Nanobody edits against HdeA

The target was the bacterial acid stress chaperone HdeA: MASGDAHAGAHSSSHKVSAKTTCEEFLGLDESFQPEAVSWAVAYDAEGDPVAESVDVEGIETVIPFVIEECKKAPKETFWQKVKAEMKKL

The starting nanobody, numbered sequentially like the target, was: QVQLQESGGGLVQPGGSLRLSCAASGSISRIVAMGWYRQTPGNQRELVATIDRDGRTIYADSLKGRFTISRENAENTVYLQMNSLKPEDTAIYYCKYALRVGRNTLRVYWGQGTQVTVSS

The predicted pose of the binder on its target:
Amino acid sequence: MASGDAHAGAHSSSHKVSAKTTCEEFLGLDESFQPEAVSWAVAYDAEGDPVAESVDVEGIETVIPFVIEECKKAPKETFWQKVKAEMKKL
Amino acid sequence: QVQLQESGGGLVQPGGSLRLSCAASGSISRIVAMGWYRQTPGNQRELVATIDRDGRTIYADSLKGRFTISRENAENTVYLQMNSLKPEDTAIYYCKYALRVGRNTLRVYWGQGTQVTVSS
Repeated sequence: MASGDAHAGAHSSSHKVSAKTTCEEFLGLDESFQPEAVSWAVAYDAEGDPVAESVDVEGIETVIPFVIEECKKAPKETFWQKVKAEMKKL
Repeated sequence: QVQLQESGGGLVQPGGSLRLSCAASGSISRIVAMGWYRQTPGNQRELVATIDRDGRTIYADSLKGRFTISRENAENTVYLQMNSLKPEDTAIYYCKYALRVGRNTLRVYWGQGTQVTVSS
């Protein structure tokens, strides 16, 4: 039986993000994968460890357009910092 | 509970304008963002415009320059001014409010939708 991973003809390894990912790198991701990148930035700390608490799905959805716009203004800053700043404003 | 009341949709000729309104009433807590989405049959709802507490506005790239979102803070109302309407703007338009209802909890409310039809 095929595994439960995301093997359905698509491979997501080309959409890697980290705490050092720049805004211009984030903006270069396929638009369909940008929400996943934002979710990761909310769910993990700077060391890449998952935070212990549940993720605010509605907060993630709310900030995505603002993160994109703020990243356009500051392409050399980290995307991670922009996500955290926008989530804090909620 | 929060109730959203949309108005302003209708039938308009290409090149025309419409102004949509969405008023929130009920137990209105802190509003963190308001917006407009649209949907055509068989497709997902797509963002049209959103505005946050500080007045920052975001528009879908395909609509740049034709639509303007604004809000009336004293009335908990968000507006969408739609100019230079095209047949491809035909859709059901929904307003969306995101409210802070707890320390780590947002709640999203959607309007009932208002039909916009752009046809010759």

All structures and effects on binding were computed predictions, not measurements.

1. Changing arginine 100 to serine was predicted to weaken binding relative to the starting design. In CDR3, Arg100 had hydrogen-bonded to the backbone of target Leu90, probably beyond a serine's reach. The mutant could not be placed reliably.

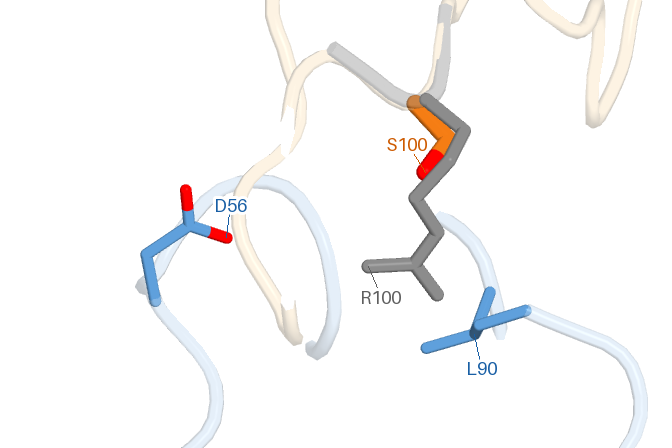
Arginine 100 to serine near target Asp56 and Leu90, with the old side chain gray, the new one orange and target residues blue. Here and below, any dashes link polar atoms that lie close in one sampled model; the text follows the consensus of the predictions, so the two can differ.

2. Aspartate 52 to glutamate, with arginine 100 to serine, gave far inferior predicted binding and no dependable structure. CDR2's Asp52 had rested against target Phe66. Since Ser100 alone cost less, the longer glutamate probably added harm despite keeping the charge.

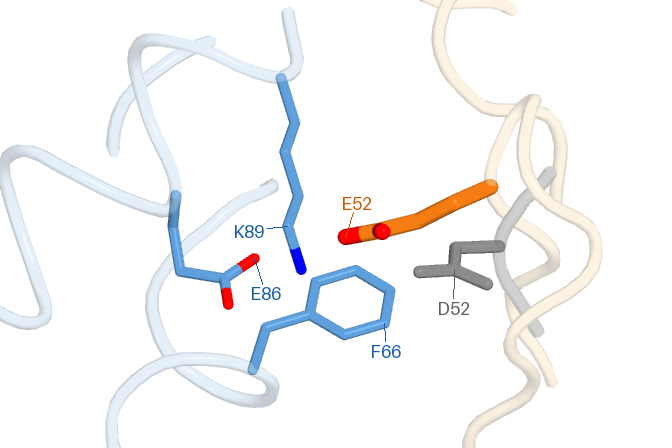
Aspartate 52 to glutamate beside target Phe66, Glu86 and Lys89.

3. Arginine 56 to lysine was expected to make binding much weaker, and left the pose uncertain. CDR2's Arg56 had lain against target Phe66 and formed salt bridges with Glu70 and Glu86. Charge alone seemed insufficient: arginine's broad, flat tip can span two carboxylates more readily than lysine's amine.

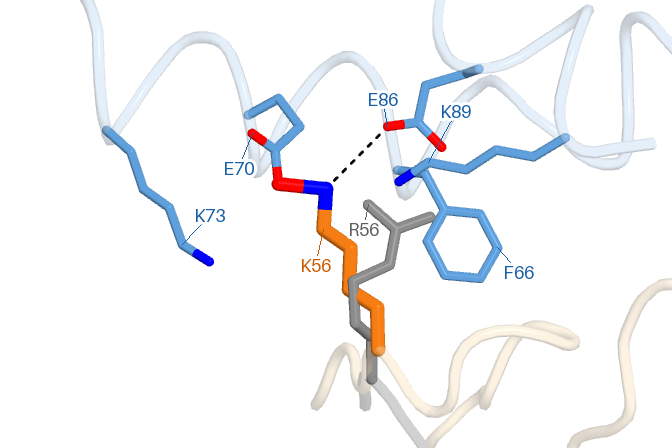
Arginine 56 to lysine among target Phe66, Glu70, Glu86 and Lys89.

4. Threonine 50 to serine, aspartate 52 to asparagine and valine 108 to threonine brought a large predicted loss. CDR2's Thr50 had touched target Pro65 and Phe66, Asp52 had touched Phe66, and CDR3's Val108 had met target Glu58. With no trustworthy pose, the three edits' effects could not be separated.

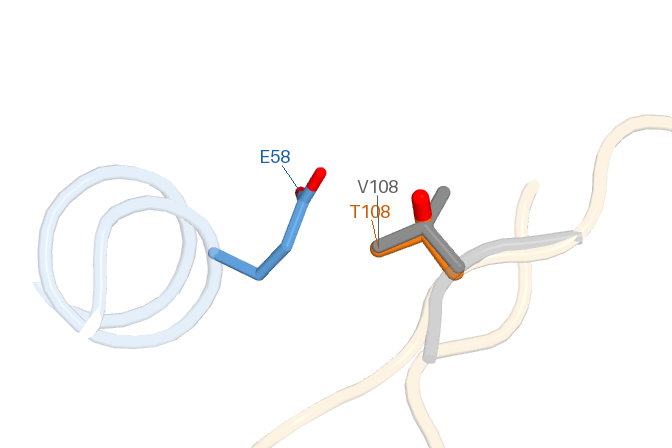
Valine 108 to threonine near target Glu58, overlaid on the earlier pose.

5. Threonine 50 to valine, aspartate 52 to valine and leucine 106 to tyrosine looked like a major downgrade in silico. CDR3's Leu106 had sat against target Glu58 and Gly59. Extra bulk there, or lost polar groups beside target Phe66, might have mattered, but no clear arrangement emerged.

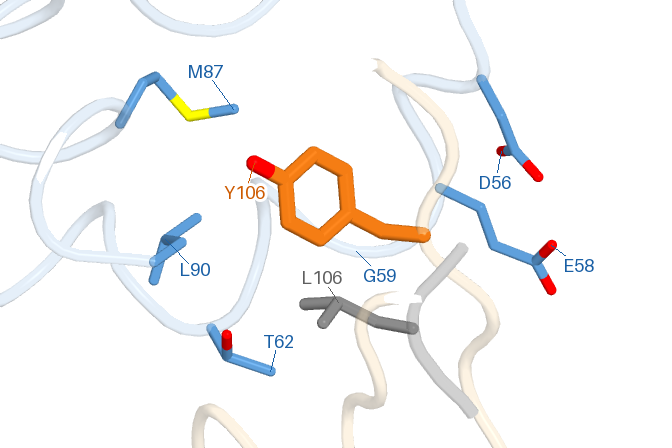
Leucine 106 to tyrosine near target Asp56, Glu58, Gly59 and Leu90.

6. The mutant with aspartate 52 to serine and arginine 56 to histidine was predicted to bind far less tightly, without a convincing pose. Both edited residues had contacted target Phe66. Histidine, shorter and mostly neutral, was unlikely to replace arginine's salt bridges.

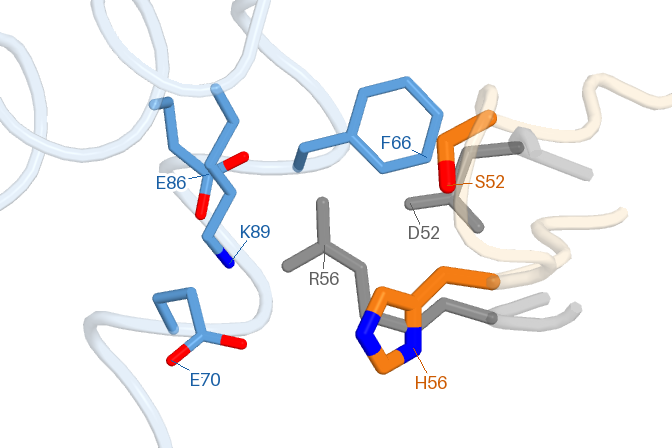
Arginine 56 to histidine and aspartate 52 to serine near target Phe66, Glu70 and Glu86.

7. Threonine 105 to serine, arginine 107 to lysine and valine 108 to glutamate gave superior predicted binding and became the running best. CDR3 positions 105 and 107 had lacked stable contacts; now Ser105 touched target Asp56 and Lys107 paired with target Glu58. Glu108 left Glu58 for Gly59 and hydrogen-bonded to target Thr62, despite the like charge of nearby Glu61. Binder Lys96 and Ala98 also reached Thr62, so any gain might have been shared.

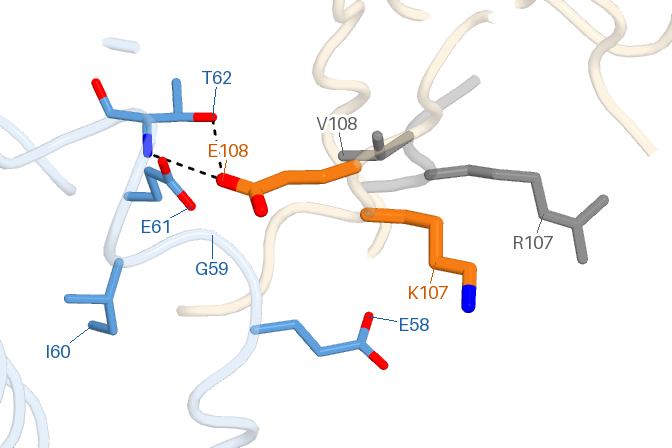
Valine 108 to glutamate and arginine 107 to lysine along target Glu58 to Thr62.

8. Isoleucine 51 to methionine with glutamate 108 to isoleucine was expected to make binding neither stronger nor weaker, and was not kept. Either residue at CDR2 position 51 only grazed target Phe66. Ile108 gave up the hydrogen bonds to target Thr62 but lay against Glu58 and Glu61 without charge repulsion, plausibly an even trade.

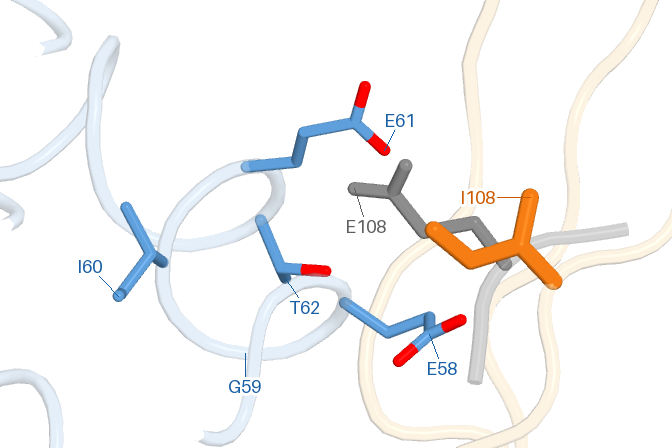
Glutamate 108 to isoleucine along target Glu58 to Thr62.

9. Arginine 56 to lysine with asparagine 104 to tyrosine was a predicted loss. Lys56 retained target Phe66 and Glu70 but dropped the Glu86 salt bridge and sat near the positive Lys73 and Lys89, consistent with mutant 3. In CDR3, Tyr104 exchanged a hydrogen bond to target Glu53 for contact with Val51.

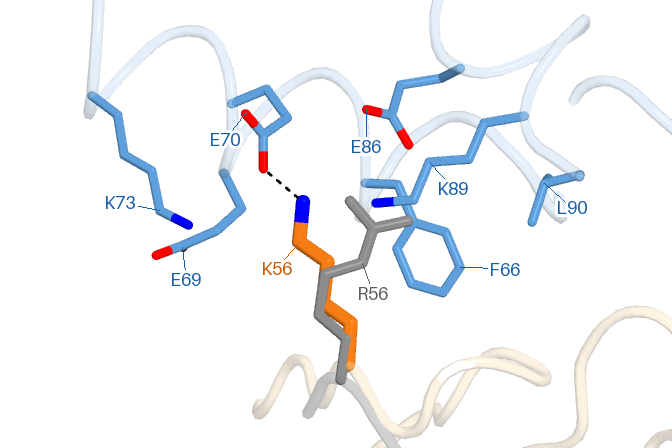
Arginine 56 to lysine among target Phe66, Glu70, Lys73, Glu86 and Lys89.

10. Leucine 106 to isoleucine with glutamate 108 to isoleucine looked like an upgrade in silico and became the running best. Leu106 had contacted target Gly59 and Thr62. Ile106 moved the backbone hydrogen bond from Gly59 to Asp56 and nestled among target Asp56, Glu58, Gly59 and Leu90. Ile108 again lay on Glu58 and Glu61. Mutant 8, which also carried Ile108, had made no difference, hinting that Ile106 helped, though it was never tried alone.

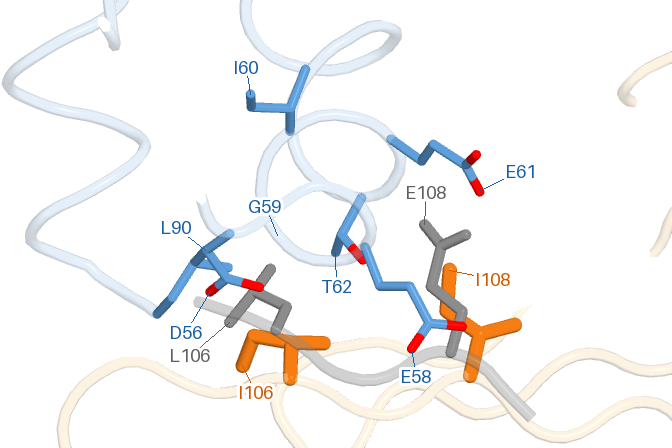
Leucine 106 and glutamate 108, each to isoleucine, near target Asp56, Glu58, Glu61 and Leu90.

11. The mutant with arginine 53 to glutamate, asparagine 104 to arginine and isoleucine 106 to tyrosine was predicted to bind much less tightly. CDR2's Arg53 had hydrogen-bonded to the backbone of target Lys89; glutamate made no lasting contact, and binder Thr50 left Pro65. Arg104 gained a salt bridge to target Glu53, and Tyr106 a hydrogen bond to Leu90's backbone, but these apparently did not compensate.

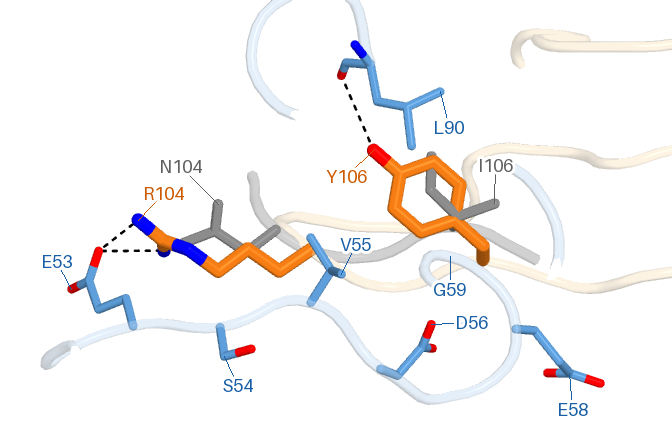
Isoleucine 106 to tyrosine and asparagine 104 to arginine near target Glu53, Asp56 and Leu90.

12. Arginine 56 to lysine, arginine 100 to tyrosine and serine 105 to arginine gave far inferior predicted binding and no reliable placement. Ser105 had only brushed target Asp56. The likelier problem was replacing both the arginine bridging target Glu70 and Glu86 and the one holding Leu90.

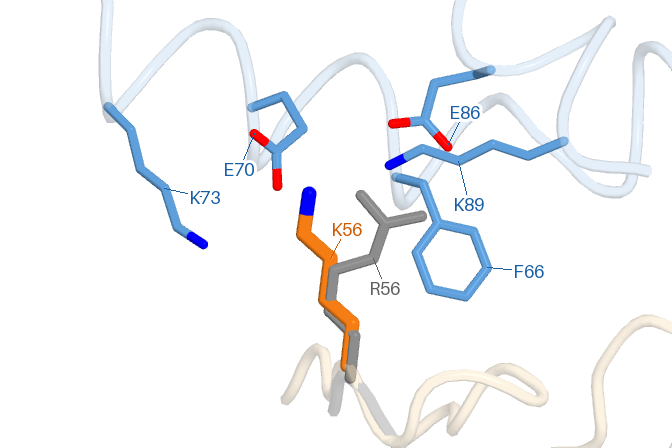
Arginine 56 to lysine near target Phe66, Glu70 and Glu86, overlaid on the earlier pose.

13. Arginine 53 to aspartate with lysine 107 to tyrosine was expected to weaken binding greatly. Neither new residue engaged the target, though Lys107 had by then only skimmed target Glu58. Binder Arg30 took over the bond to target Lys89's backbone, while Ile106 lost its bond to Asp56. As in mutant 11, an acid at 53 could not donate arginine's hydrogen bond and might have been repelled by the acidic target.

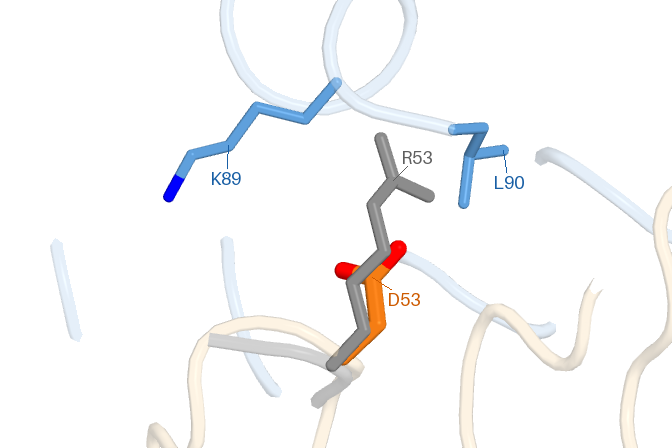
Arginine 53 to aspartate near target Lys89 and Leu90.

14. Isoleucine 58 to valine was a predicted improvement and became the running best. This CDR2 residue kept target Phe66 and Glu69 and added Pro65, which framework Leu47 also regained. Removing one carbon probably let the nanobody settle closer to the helix.

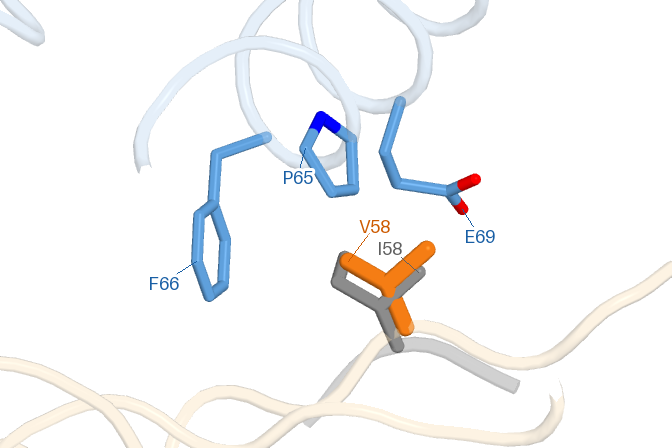
Isoleucine 58 to valine against target Pro65, Phe66 and Glu69.

15. Valine 58 to threonine, serine 105 to lysine and isoleucine 106 to glycine looked like a severe downgrade in silico. Thr58 kept valine's partners, and Lys105 found none. Gly106 only skimmed target Asp56 and Glu58, and both it and Ile108 lost their backbone hydrogen bonds. Removing the side chain at 106 seemed the likeliest cause.

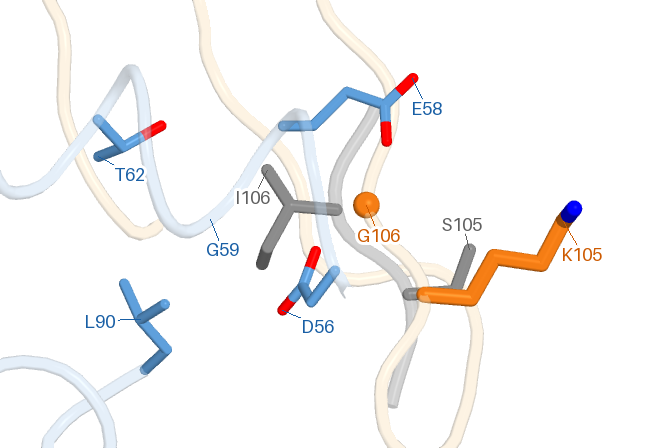
Isoleucine 106 to glycine and serine 105 to lysine near target Asp56, Glu58 and Leu90.

16. The mutant with isoleucine 51 to valine and arginine 56 to serine was predicted to bind far less tightly, with its position unresolved. Ile51 had been marginal at target Phe66, so suspicion fell on serine, too short and uncharged to bridge target Glu70 and Glu86.

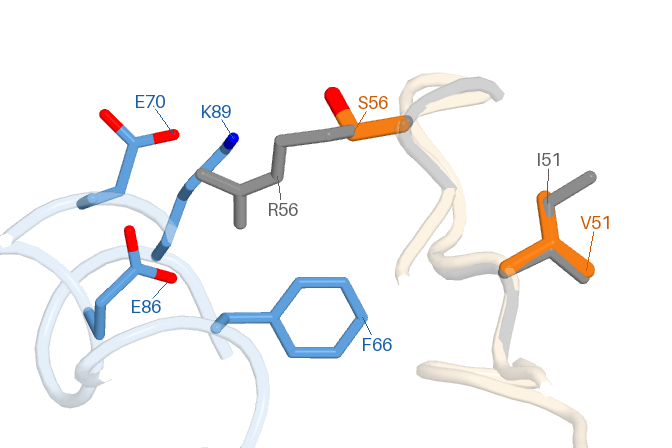
Arginine 56 to serine and isoleucine 51 to valine near target Phe66, Glu70 and Glu86, overlaid on the earlier pose.

17. Aspartate 54 to threonine, asparagine 104 to arginine and isoleucine 106 to leucine gave inferior predicted binding. CDR2 position 54 stayed clear of the target. Arg104 traded a hydrogen bond to target Ser54's backbone for contact with Glu53. Leu106 kept target Glu58 and Gly59 but lost Asp56 and Leu90, and Ile108's contacts thinned, suggesting again that isoleucine's branching fitted better.

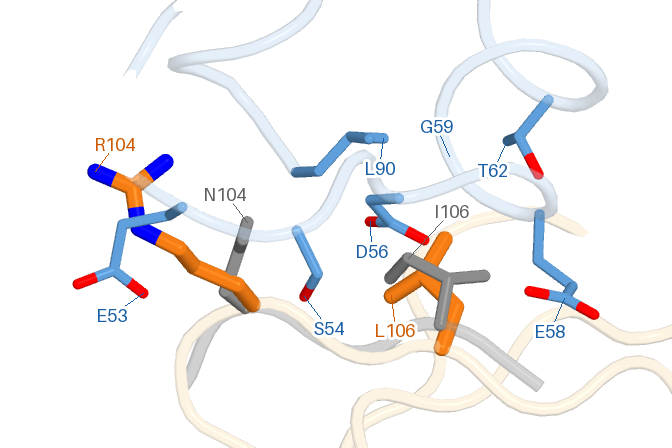
Isoleucine 106 to leucine and asparagine 104 to arginine near target Ser54, Asp56, Glu58 and Leu90.

18. Arginine 56 to isoleucine with valine 58 to leucine was expected to make binding much weaker, and yielded no credible pose. Isoleucine could form no salt bridges, and leucine might have crowded target Pro65, Phe66 and Glu69, where valine had fitted.

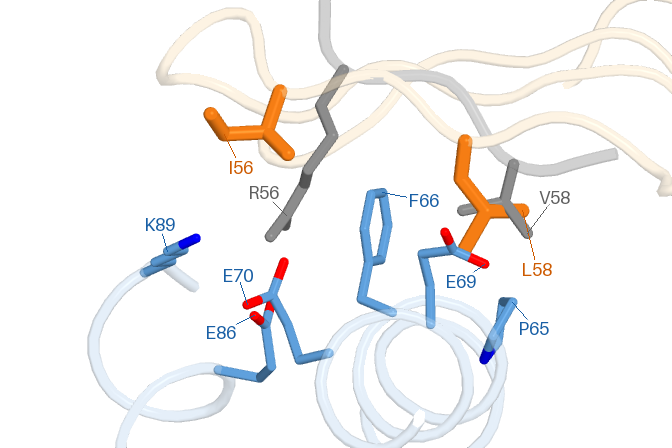
Valine 58 to leucine and arginine 56 to isoleucine near target Pro65, Phe66, Glu70 and Glu86.

The best design was mutant 14, carrying Val58, Ser105, Ile106, Lys107 and Ile108. It had a confidently modelled interface and far better predicted binding than the start: QVQLQESGGGLVQPGGSLRLSCAASGSISRIVAMGWYRQTPGNQRELVATIDRDGRTVYADSLKGRFTISRENAENTVYLQMNSLKPEDTAIYYCKYALRVGRNSIKIYWGQGTQVTVSS

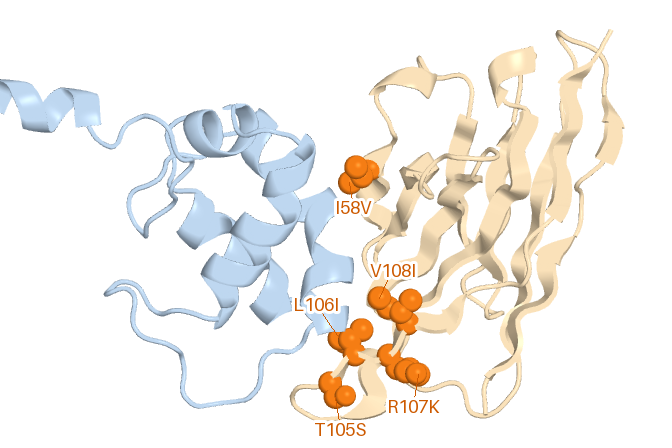
The final complex, with the target pale blue, the binder pale orange and side chains differing from the start as orange spheres.

Against HdeA, the predictions favored binder Arg56 lying on target Phe66 and bridging Glu70 and Glu86; every mutant replacing it fared worse. They favored compact side chains around target Pro65 and Phe66, especially Val58, alongside Thr50 and Asp52, with framework Leu47 on Pro65 and Asp61 paired with target Lys72.

In CDR3, they favored Arg100 bonding to target Leu90's backbone and branched, nonpolar Ile106 between target Asp56 and Leu90. Position 108 accepted isoleucine or glutamate. Lengthening Asp52 looked unwise, as did acids at binder position 53 and glycine or tyrosine at 106, although these were only tried in combination.